Mutations in an antibody Fv against a BlaI/MecI/CopY family regulator

The target is a bacterial transcriptional regulator of the BlaI/MecI/CopY family.

Target sequence: MKPRSHLDLSRRERQIMEAVYKLGSATVSDVMAELPDPPSYSAVRAMLGKLEAKGCLEHRQEGPRYLYLAIVPRQEARESALQRLVRTFFDGSTEKAVTALLGMSAGEMTDEELDRLSAVIEEAKKGDK

Starting Fv, with heavy (H:) and light (L:) chains each numbered sequentially: VH: EVQLQESGPSLVKPSQTLSLTCSVTGDSVTSNVWSWIRKFPGNKLEYMGYIDDDGDAVYHPSLKSRISITRDTSKNQYYLQLNSVTTEDTATYYCASDSYHVWGAGTTVTVSS VL: DIVLTQSPATLSVTPGDSVSLSCRASQSVEQVSHWYQQKSHESPRLLIKYANKLMSGIPSRFSGSGSGTDFTLSINSVETEDFGMYFCQQDYSRFATFGGGTKLEIK

Folding the sequences together gives this model.
Amino acid sequence: MKPRSHLDLSRRERQIMEAVYKLGSATVSDVMAELPDPPSYSAVRAMLGKLEAKGCLEHRQEGPRYLYLAIVPRQEARESALQRLVRTFFDGSTEKAVTALLGMSAGEMTDEELDRLSAVIEEAKKGDK
Amino acid sequence: EVQLQESGPSLVKPSQTLSLTCSVTGDSVTSNVWSWIRKFPGNKLEYMGYIDDDGDAVYHPSLKSRISITRDTSKNQYYLQLNSVTTEDTATYYCASDSYHVWGAGTTVTVSS
Amino acid sequence: DIVLTQSPATLSVTPGDSVSLSCRASQSVEQVSHWYQQKSHESPRLLIKYANKLMSGIPSRFSGSGSGTDFTLSINSVETEDFGMYFCQQDYSRFATFGGGTKLEIK
Repeated sequence: MKPRSHLDLSRRERQIMEAVYKLGSATVSDVMAELPDPPSYSAVRAMLGKLEAKGCLEHRQEGPRYLYLAIVPRQEARESALQRLVRTFFDGSTEKAVTALLGMSAGEMTDEELDRLSAVIEEAKKGDK
Repeated sequence: EVQLQESGPSLVKPSQTLSLTCSVTGDSVTSNVWSWIRKFPGNKLEYMGYIDDDGDAVYHPSLKSRISITRDTSKNQYYLQLNSVTTEDTATYYCASDSYHVWGAGTTVTVSS
Repeated sequence: DIVLTQSPATLSVTPGDSVSLSCRASQSVEQVSHWYQQKSHESPRLLIKYANKLMSGIPSRFSGSGSGTDFTLSINSVETEDFGMYFCQQDYSRFATFGGGTKLEIK
């Protein structure tokens, strides 16, 4: 079964996937600490198992506990989520999405960060050709 | 703010089915995990089971043959059905979020002929 | 099932006293243990999660400690509104279980 990014996930399942991506790998307790108003320990453990059955997670045994990891690499999941966001809210326009992000962040960015963004834009122009 | 309210009969005859409703306001029934818990005379609390945000239910094994937890997303409610009740099922029944942070007021059900 | 044993069954105290309530699990529940207060004709109220995390809105005279099999709820300087039933709970195992309760009553 091919891994899925965020298709057909419930609200709590999405929150769990976000927690696992943030942490890199997570036990049940690690996920519990990341969730807002988490359900019971046993319900979270059952949901982790459901996500594994859906092909979103895998586990490794680390001593007495399972460590859960996302099957889709973080970079690929990030790209998929951004594509969906751009499609859904910005009519497929990358320019509108980037403009909105910069508008939201303008007062919080350092000169070094802005310089790096400029360099990324310049490099994209070269790669386009 | 999330609020839960139980409703249903206060008296059920032995061998019948107990049916209770939990009305959820301030949150969607599909956005959380919701449980049923009961308190017997003598202050014993028992966890009965839950329904998750996919609509899948999990039941305590001692009740599994008699219990059903379901939901209706259009009414924003979830339900408890307990079949073949006896006087030992007399209790106060609570719906609660499965974090146990939010509880309904409870509804007392007496099983008596 | 994990059995939780609370002791004592009843504590009779005068307002201003400090008390400790005990909960012992039949096997380790790590720190996945919680404490509730229930007054007459009310639903249970969550006081402490994960052994020692005080819930928002709960007075600081309440505190919890413990891990593994032994857990304690402490009330520093009991007030008149504190009388009622106290329950411990574990939800570490597949199905949550509750202790039998401790009744805190006025002496």

All structures and outcomes here come from computed predictions, and none has been measured.

The first step is H:D53L/H:Y100K/L:S93N. With these mutations in place, the binder is predicted to bind far more weakly than the starting design. In that design, H:Asp53 in CDR-H2 hydrogen-bonds to target Ser10 and the backbone of Arg12, H:Tyr100 rests against target Ser40, and L:Ser93 grazes target Ser42 and Arg45. The variant cannot be placed reliably on the target. Leucine cannot make aspartate's side-chain hydrogen bonds, which is a plausible cause, but this step does not separate the three mutations. The starting design remains the current lead.

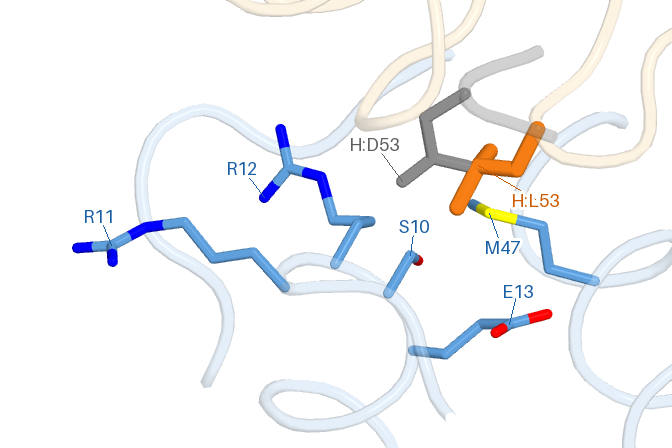
H:D53L beside target Ser10, Arg11 and Arg12, with the old side chain gray, the new one orange and target residues blue. Throughout, dashed lines are the polar contacts of just the one model drawn; the text goes by what most predictions agree on, which may be fewer bonds.

Next is H:D54G, one position along CDR-H2. Its predicted affinity is higher than the current lead's. H:Asp54 forms salt bridges with target Lys50 and Lys54 but also lies close to the negatively charged Glu13. Glycine gives up all of this and only brushes target Ser10. H:Asp53 gains a hydrogen bond to the backbone of target Arg11, while a few contacts lapse, including the bond from H:Ser99 to target Asp37. Relief of repulsion, perhaps with a more flexible loop, seems to outweigh the lost salt bridges. This variant becomes the current lead.

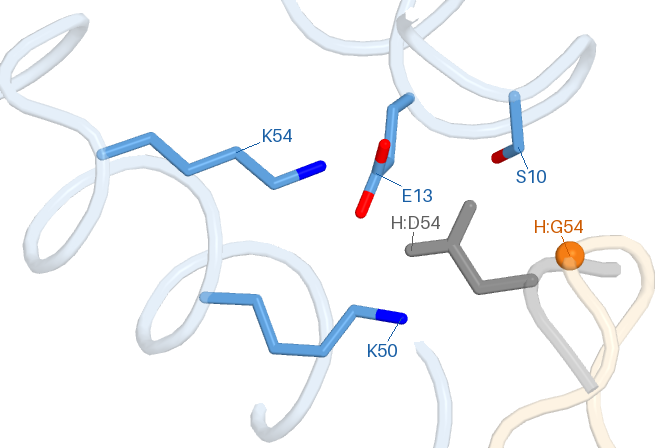
H:D54G with target Ser10, Glu13, Lys50 and Lys54.

L:S93W, in CDR-L3, is expected to bind about as well as the current lead. Despite its bulk, tryptophan skims target Ser42 and Arg45 just as serine does, and L:Asp91 regains contact with target Ser40. The position appears to have room for a large ring but little for it to pack against. Serine stays.

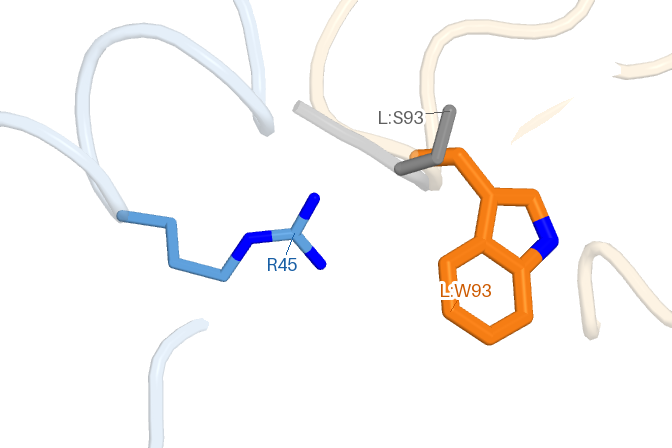
L:S93W next to target Arg45.

With H:D53Y/H:D56N/H:D98E in place, the modelled binder falls far short of the current lead. Each mutation replaces an engaged aspartate: H:Asp53 holds target Ser10 through Arg12, H:Asp56 pairs with target Lys50, and H:Asp98 in CDR-H3 hydrogen-bonds to target Ser40. Tyrosine adds bulk, asparagine removes a charge and glutamate lengthens the reach, so any of them could contribute. No dependable pose emerges, and the set is dropped.

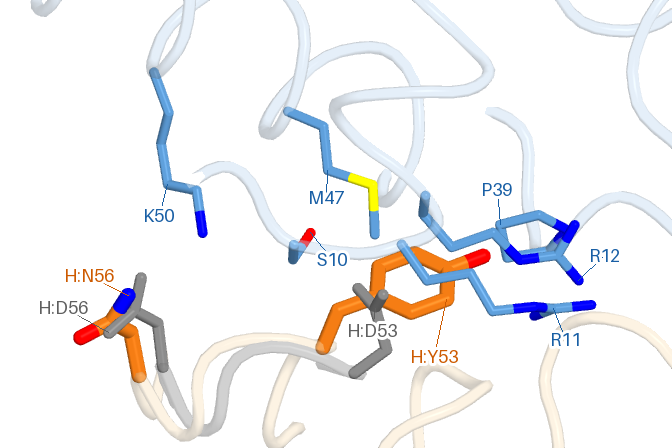
H:D53Y and H:D56N laid onto the earlier design's pose, near target Ser10, Arg11, Arg12 and Lys50.

The next step is H:D53F alone. Predicted affinity is far lower than for the current lead. The binder shifts, and the phenyl ring lies against target Ala43 and Met47 instead of Ser10 through Arg12. L:Tyr50 finds the backbone of target Tyr41, but H:Ser31, H:Val33 and H:Tyr50 lose their contacts with target Arg11, Pro39 and Ala43, respectively. The new hydrophobic contact is apparently a poor trade for the polar anchor, and the mutation is rejected.

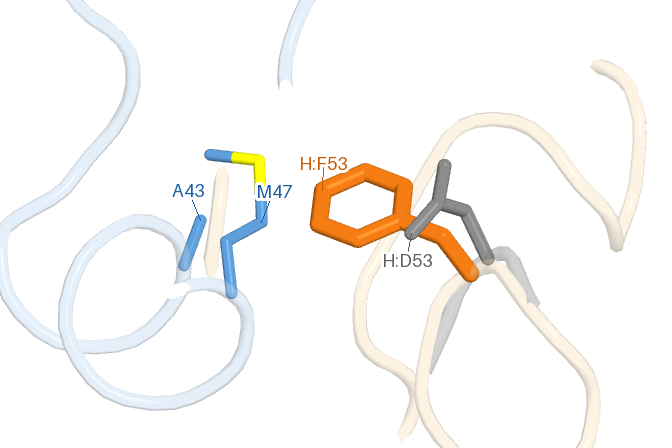
H:D53F with target Ala43 and Met47, the old binder laid onto the new pose.

H:D53S is predicted to bind much more loosely than the current lead. Aspartate's hydrogen bonds to target Ser10 and the Arg11 and Arg12 backbone give way to no trustworthy pose at all. Serine is small and polar, so excess bulk cannot be the whole problem at this position. Target Arg11 and Arg12 sit at the start of a helix, where exposed backbone NH groups typically suit a carboxylate, and a short neutral hydroxyl is probably no substitute. Aspartate stays.

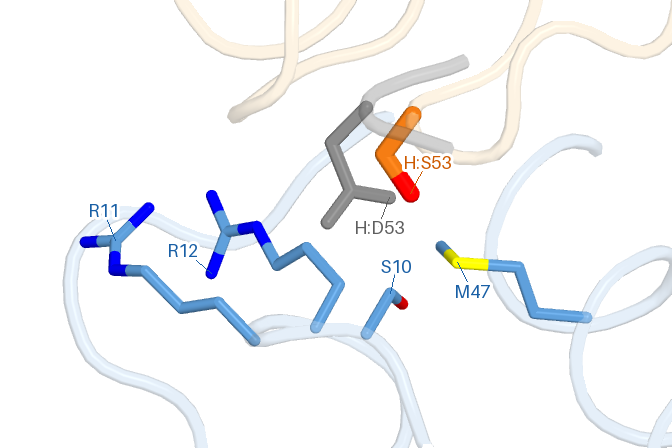
H:D53S beside target Ser10, Arg11, Arg12 and Met47.

With L:Y92F in place, the binder is predicted to match the current lead. Either ring at this CDR-L3 position packs against target Tyr41, and the binder's backbone keeps its hydrogen bond to target Arg45. Neither contact needs the tyrosine hydroxyl, which likely explains the tie. The current lead is unchanged.

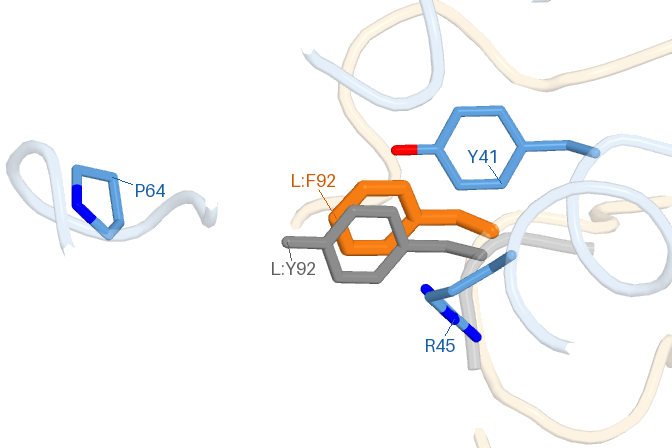
L:Y92F with target Tyr41 and Arg45.

For H:V33R/H:Y100D/L:D91A, computed affinity is far below that of the current lead. H:Val33 in CDR-H1 sits against target Pro39, whereas arginine reaches to Ser42 and Ala43. L:Asp91 hydrogen-bonds to target Ser42 and the backbone of Tyr41 and Ser42, which alanine hardly reaches. Position H:100 has no lasting contact before or after. The binder moves, and H:Asp53 loses its bond to target Ser10, among other contacts. Crowding by arginine and loss of the light-chain carboxylate are both plausible causes. None of the three is kept.

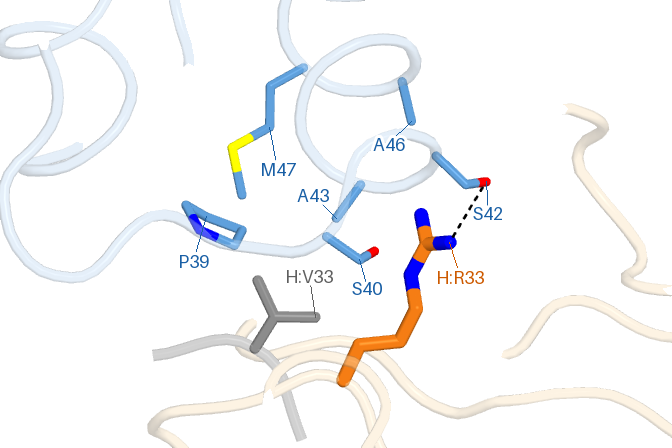
H:V33R among target Pro39, Ser42 and Ala43.

H:N32D/L:S33L/L:R94E is expected to bind more tightly than the current lead. H:Asn32 hydrogen-bonds to target Arg12, while the new aspartate only grazes Pro39, and H:Ser99 now bonds to Arg12. L:33 stays clear of the target. L:Arg94 brushes target Ser42, and glutamate brushes Arg45 as well. H:Asp56 also comes close to the like charge of target Glu13. These contacts do not readily explain the gain, though a more negative binder may suit this arginine-rich surface. All three mutations enter the current lead.

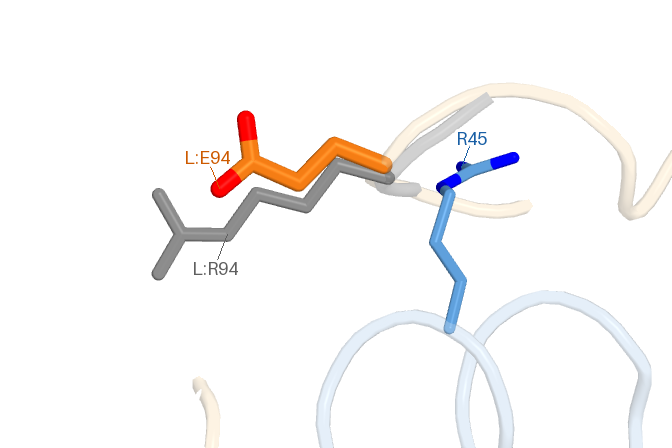
L:R94E near target Arg45.

With H:D53V in place, the binder is predicted to underperform the current lead by a wide margin. Valine is close to aspartate in size, but its branched hydrocarbon cannot accept hydrogen bonds from target Ser10 or the Arg11 and Arg12 backbone, and no convincing pose results. This again points to a need for the carboxylate, so aspartate is retained.

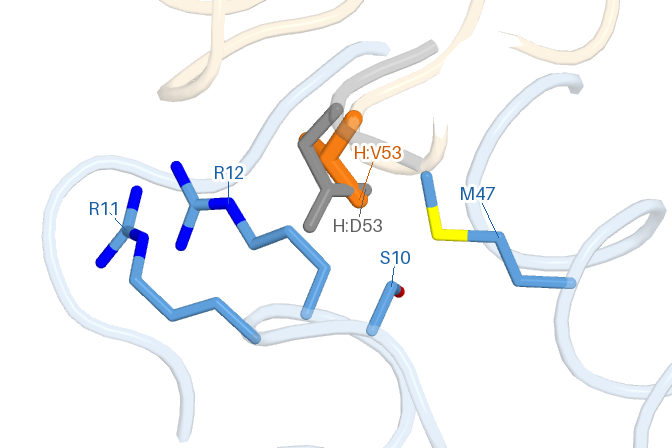
H:D53V laid onto the earlier design's pose, beside target Ser10, Arg11 and Arg12.

The H:S31L/H:V58L/H:H101E variant has about the same predicted affinity as the current lead. H:Leu31 in CDR-H1 keeps serine's backbone hydrogen bond to target Arg11 and adds packing against that residue. H:Leu58 comes just within reach of target Ala46, and H:101 has no regular contact either way. Elsewhere, H:Asp32 forms a salt bridge with target Arg12 and H:Tyr100 meets Ser40, while H:Ser99 loses Arg12 and H:Val33 loses Ala43. Gains and losses may cancel, and the set is not adopted.

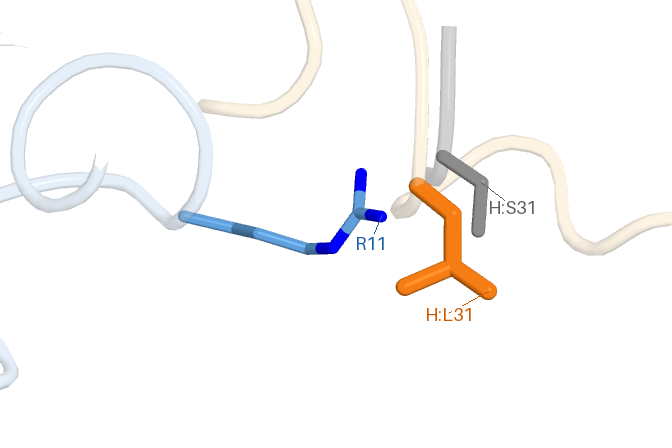
H:S31L against target Arg11.

H:S31L/L:E30G/L:E94R is predicted to be a weaker binder than the current lead. H:Leu31 again packs against target Arg11. L:30 has no sustained contact as either residue, and L:94 only skims target Ser42 and Arg45 with either charge, so direct contacts do not account for the decline. The light-chain mutations both make the binder more positive, which fits the idea that this basic surface prefers an acidic partner, though neither is isolated. The current lead stands.

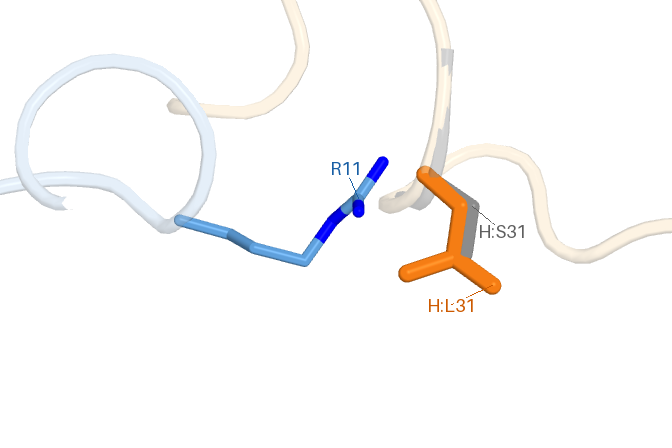
H:S31L beside target Arg11.

With H:D53K/H:D56W/H:S99K in place, the binder is expected to fare far worse than the current lead. The mutations remove the H:Asp53 anchor, the salt bridge from H:Asp56 to target Lys50, and the serine at H:99 that bonds to target Arg12 and the Asp37 backbone. No credible pose is found. Lysines near target Arg12 are probably repelled, although the loss of H:Asp53 alone could be enough. The set is discarded.

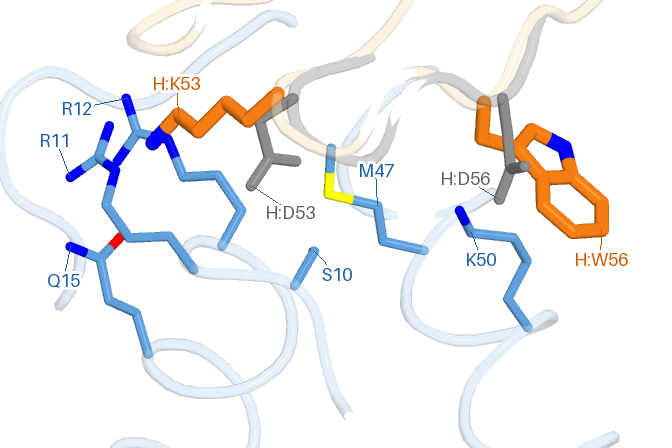
H:D53K and H:D56W laid onto the earlier design's pose, with target Ser10, Arg11, Arg12 and Lys50.

For H:T30A/H:S31L/H:A57T, predicted affinity is higher than the current lead's. H:Leu31 adds packing on target Arg11, while H:30 and H:57 make no persistent contact before or after. H:Asp32 pairs with target Arg12, H:Asp98 gains a backbone hydrogen bond to Ser40 in place of packing, and H:Tyr100 rests on Ser40. H:Val33 loses target Ala43, and H:Asp56 no longer sits close to Glu13. Much of this also occurs with H:S31L/H:V58L/H:H101E, which only ties, so leucine cannot take sole credit. The eased repulsion or a subtle change in loop shape may matter. This variant becomes the current lead.

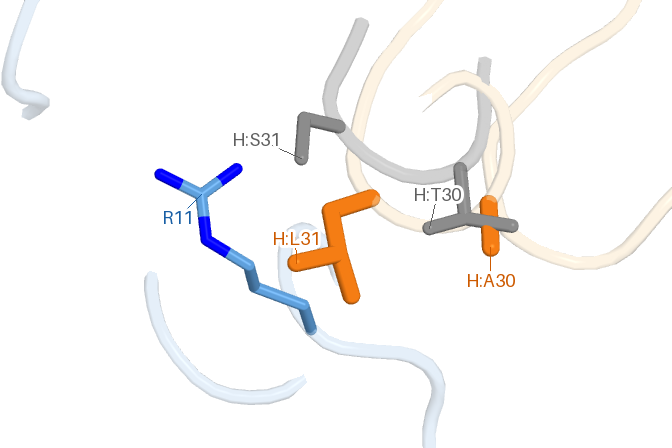
H:S31L and H:T30A with target Arg11.

That variant is the best design overall. It carries H:T30A/H:S31L/H:N32D/H:D54G/H:A57T/L:S33L/L:R94E, has a confidently modelled interface, and is predicted to bind far better than the start.

Final Fv: VH: EVQLQESGPSLVKPSQTLSLTCSVTGDSVALDVWSWIRKFPGNKLEYMGYIDDGGDTVYHPSLKSRISITRDTSKNQYYLQLNSVTTEDTATYYCASDSYHVWGAGTTVTVSS VL: DIVLTQSPATLSVTPGDSVSLSCRASQSVEQVLHWYQQKSHESPRLLIKYANKLMSGIPSRFSGSGSGTDFTLSINSVETEDFGMYFCQQDYSEFATFGGGTKLEIK

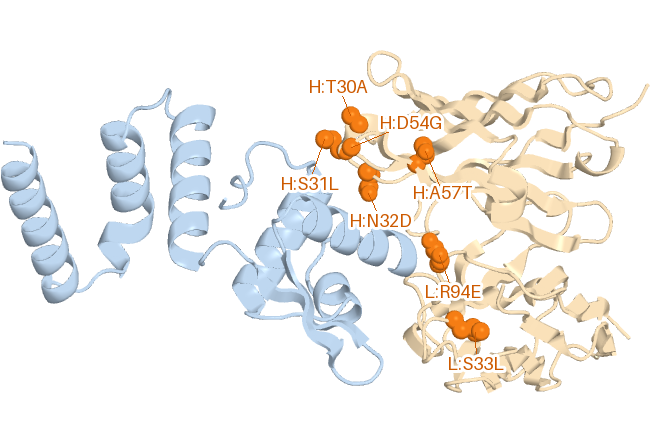
The whole final complex, with the target pale blue, the binder pale orange and side chains that differ from the start as orange spheres.

Above all, the predictions favor aspartate at H:53, bonded to target Ser10 and the backbone of Arg11 and Arg12. Phenylalanine, serine and valine each fare far worse on their own, as does every combination that replaces it. Around this anchor, the best model uses H:Asp32 against target Arg12, H:Asp52 and H:Asp56 against Lys50, and H:Asp98 and L:Asp91 along Ser40 and Tyr41. Nonpolar packing comes from H:Leu31 on target Arg11, H:Val33 on Pro39, H:Tyr50 on Ala43, and L:Val32 and L:Tyr92 on Tyr41. The case for these supporting residues rests mostly on contacts and combined mutations. Phenylalanine serves equally at L:92, and L:93 tolerates tryptophan without benefit.

The predictions lean against added positive charge, since every set that introduces lysine or arginine does worse, though none does so in isolation. Acidic residues still need careful placement: at H:54, beside target Glu13, glycine is favored even over an aspartate that forms salt bridges.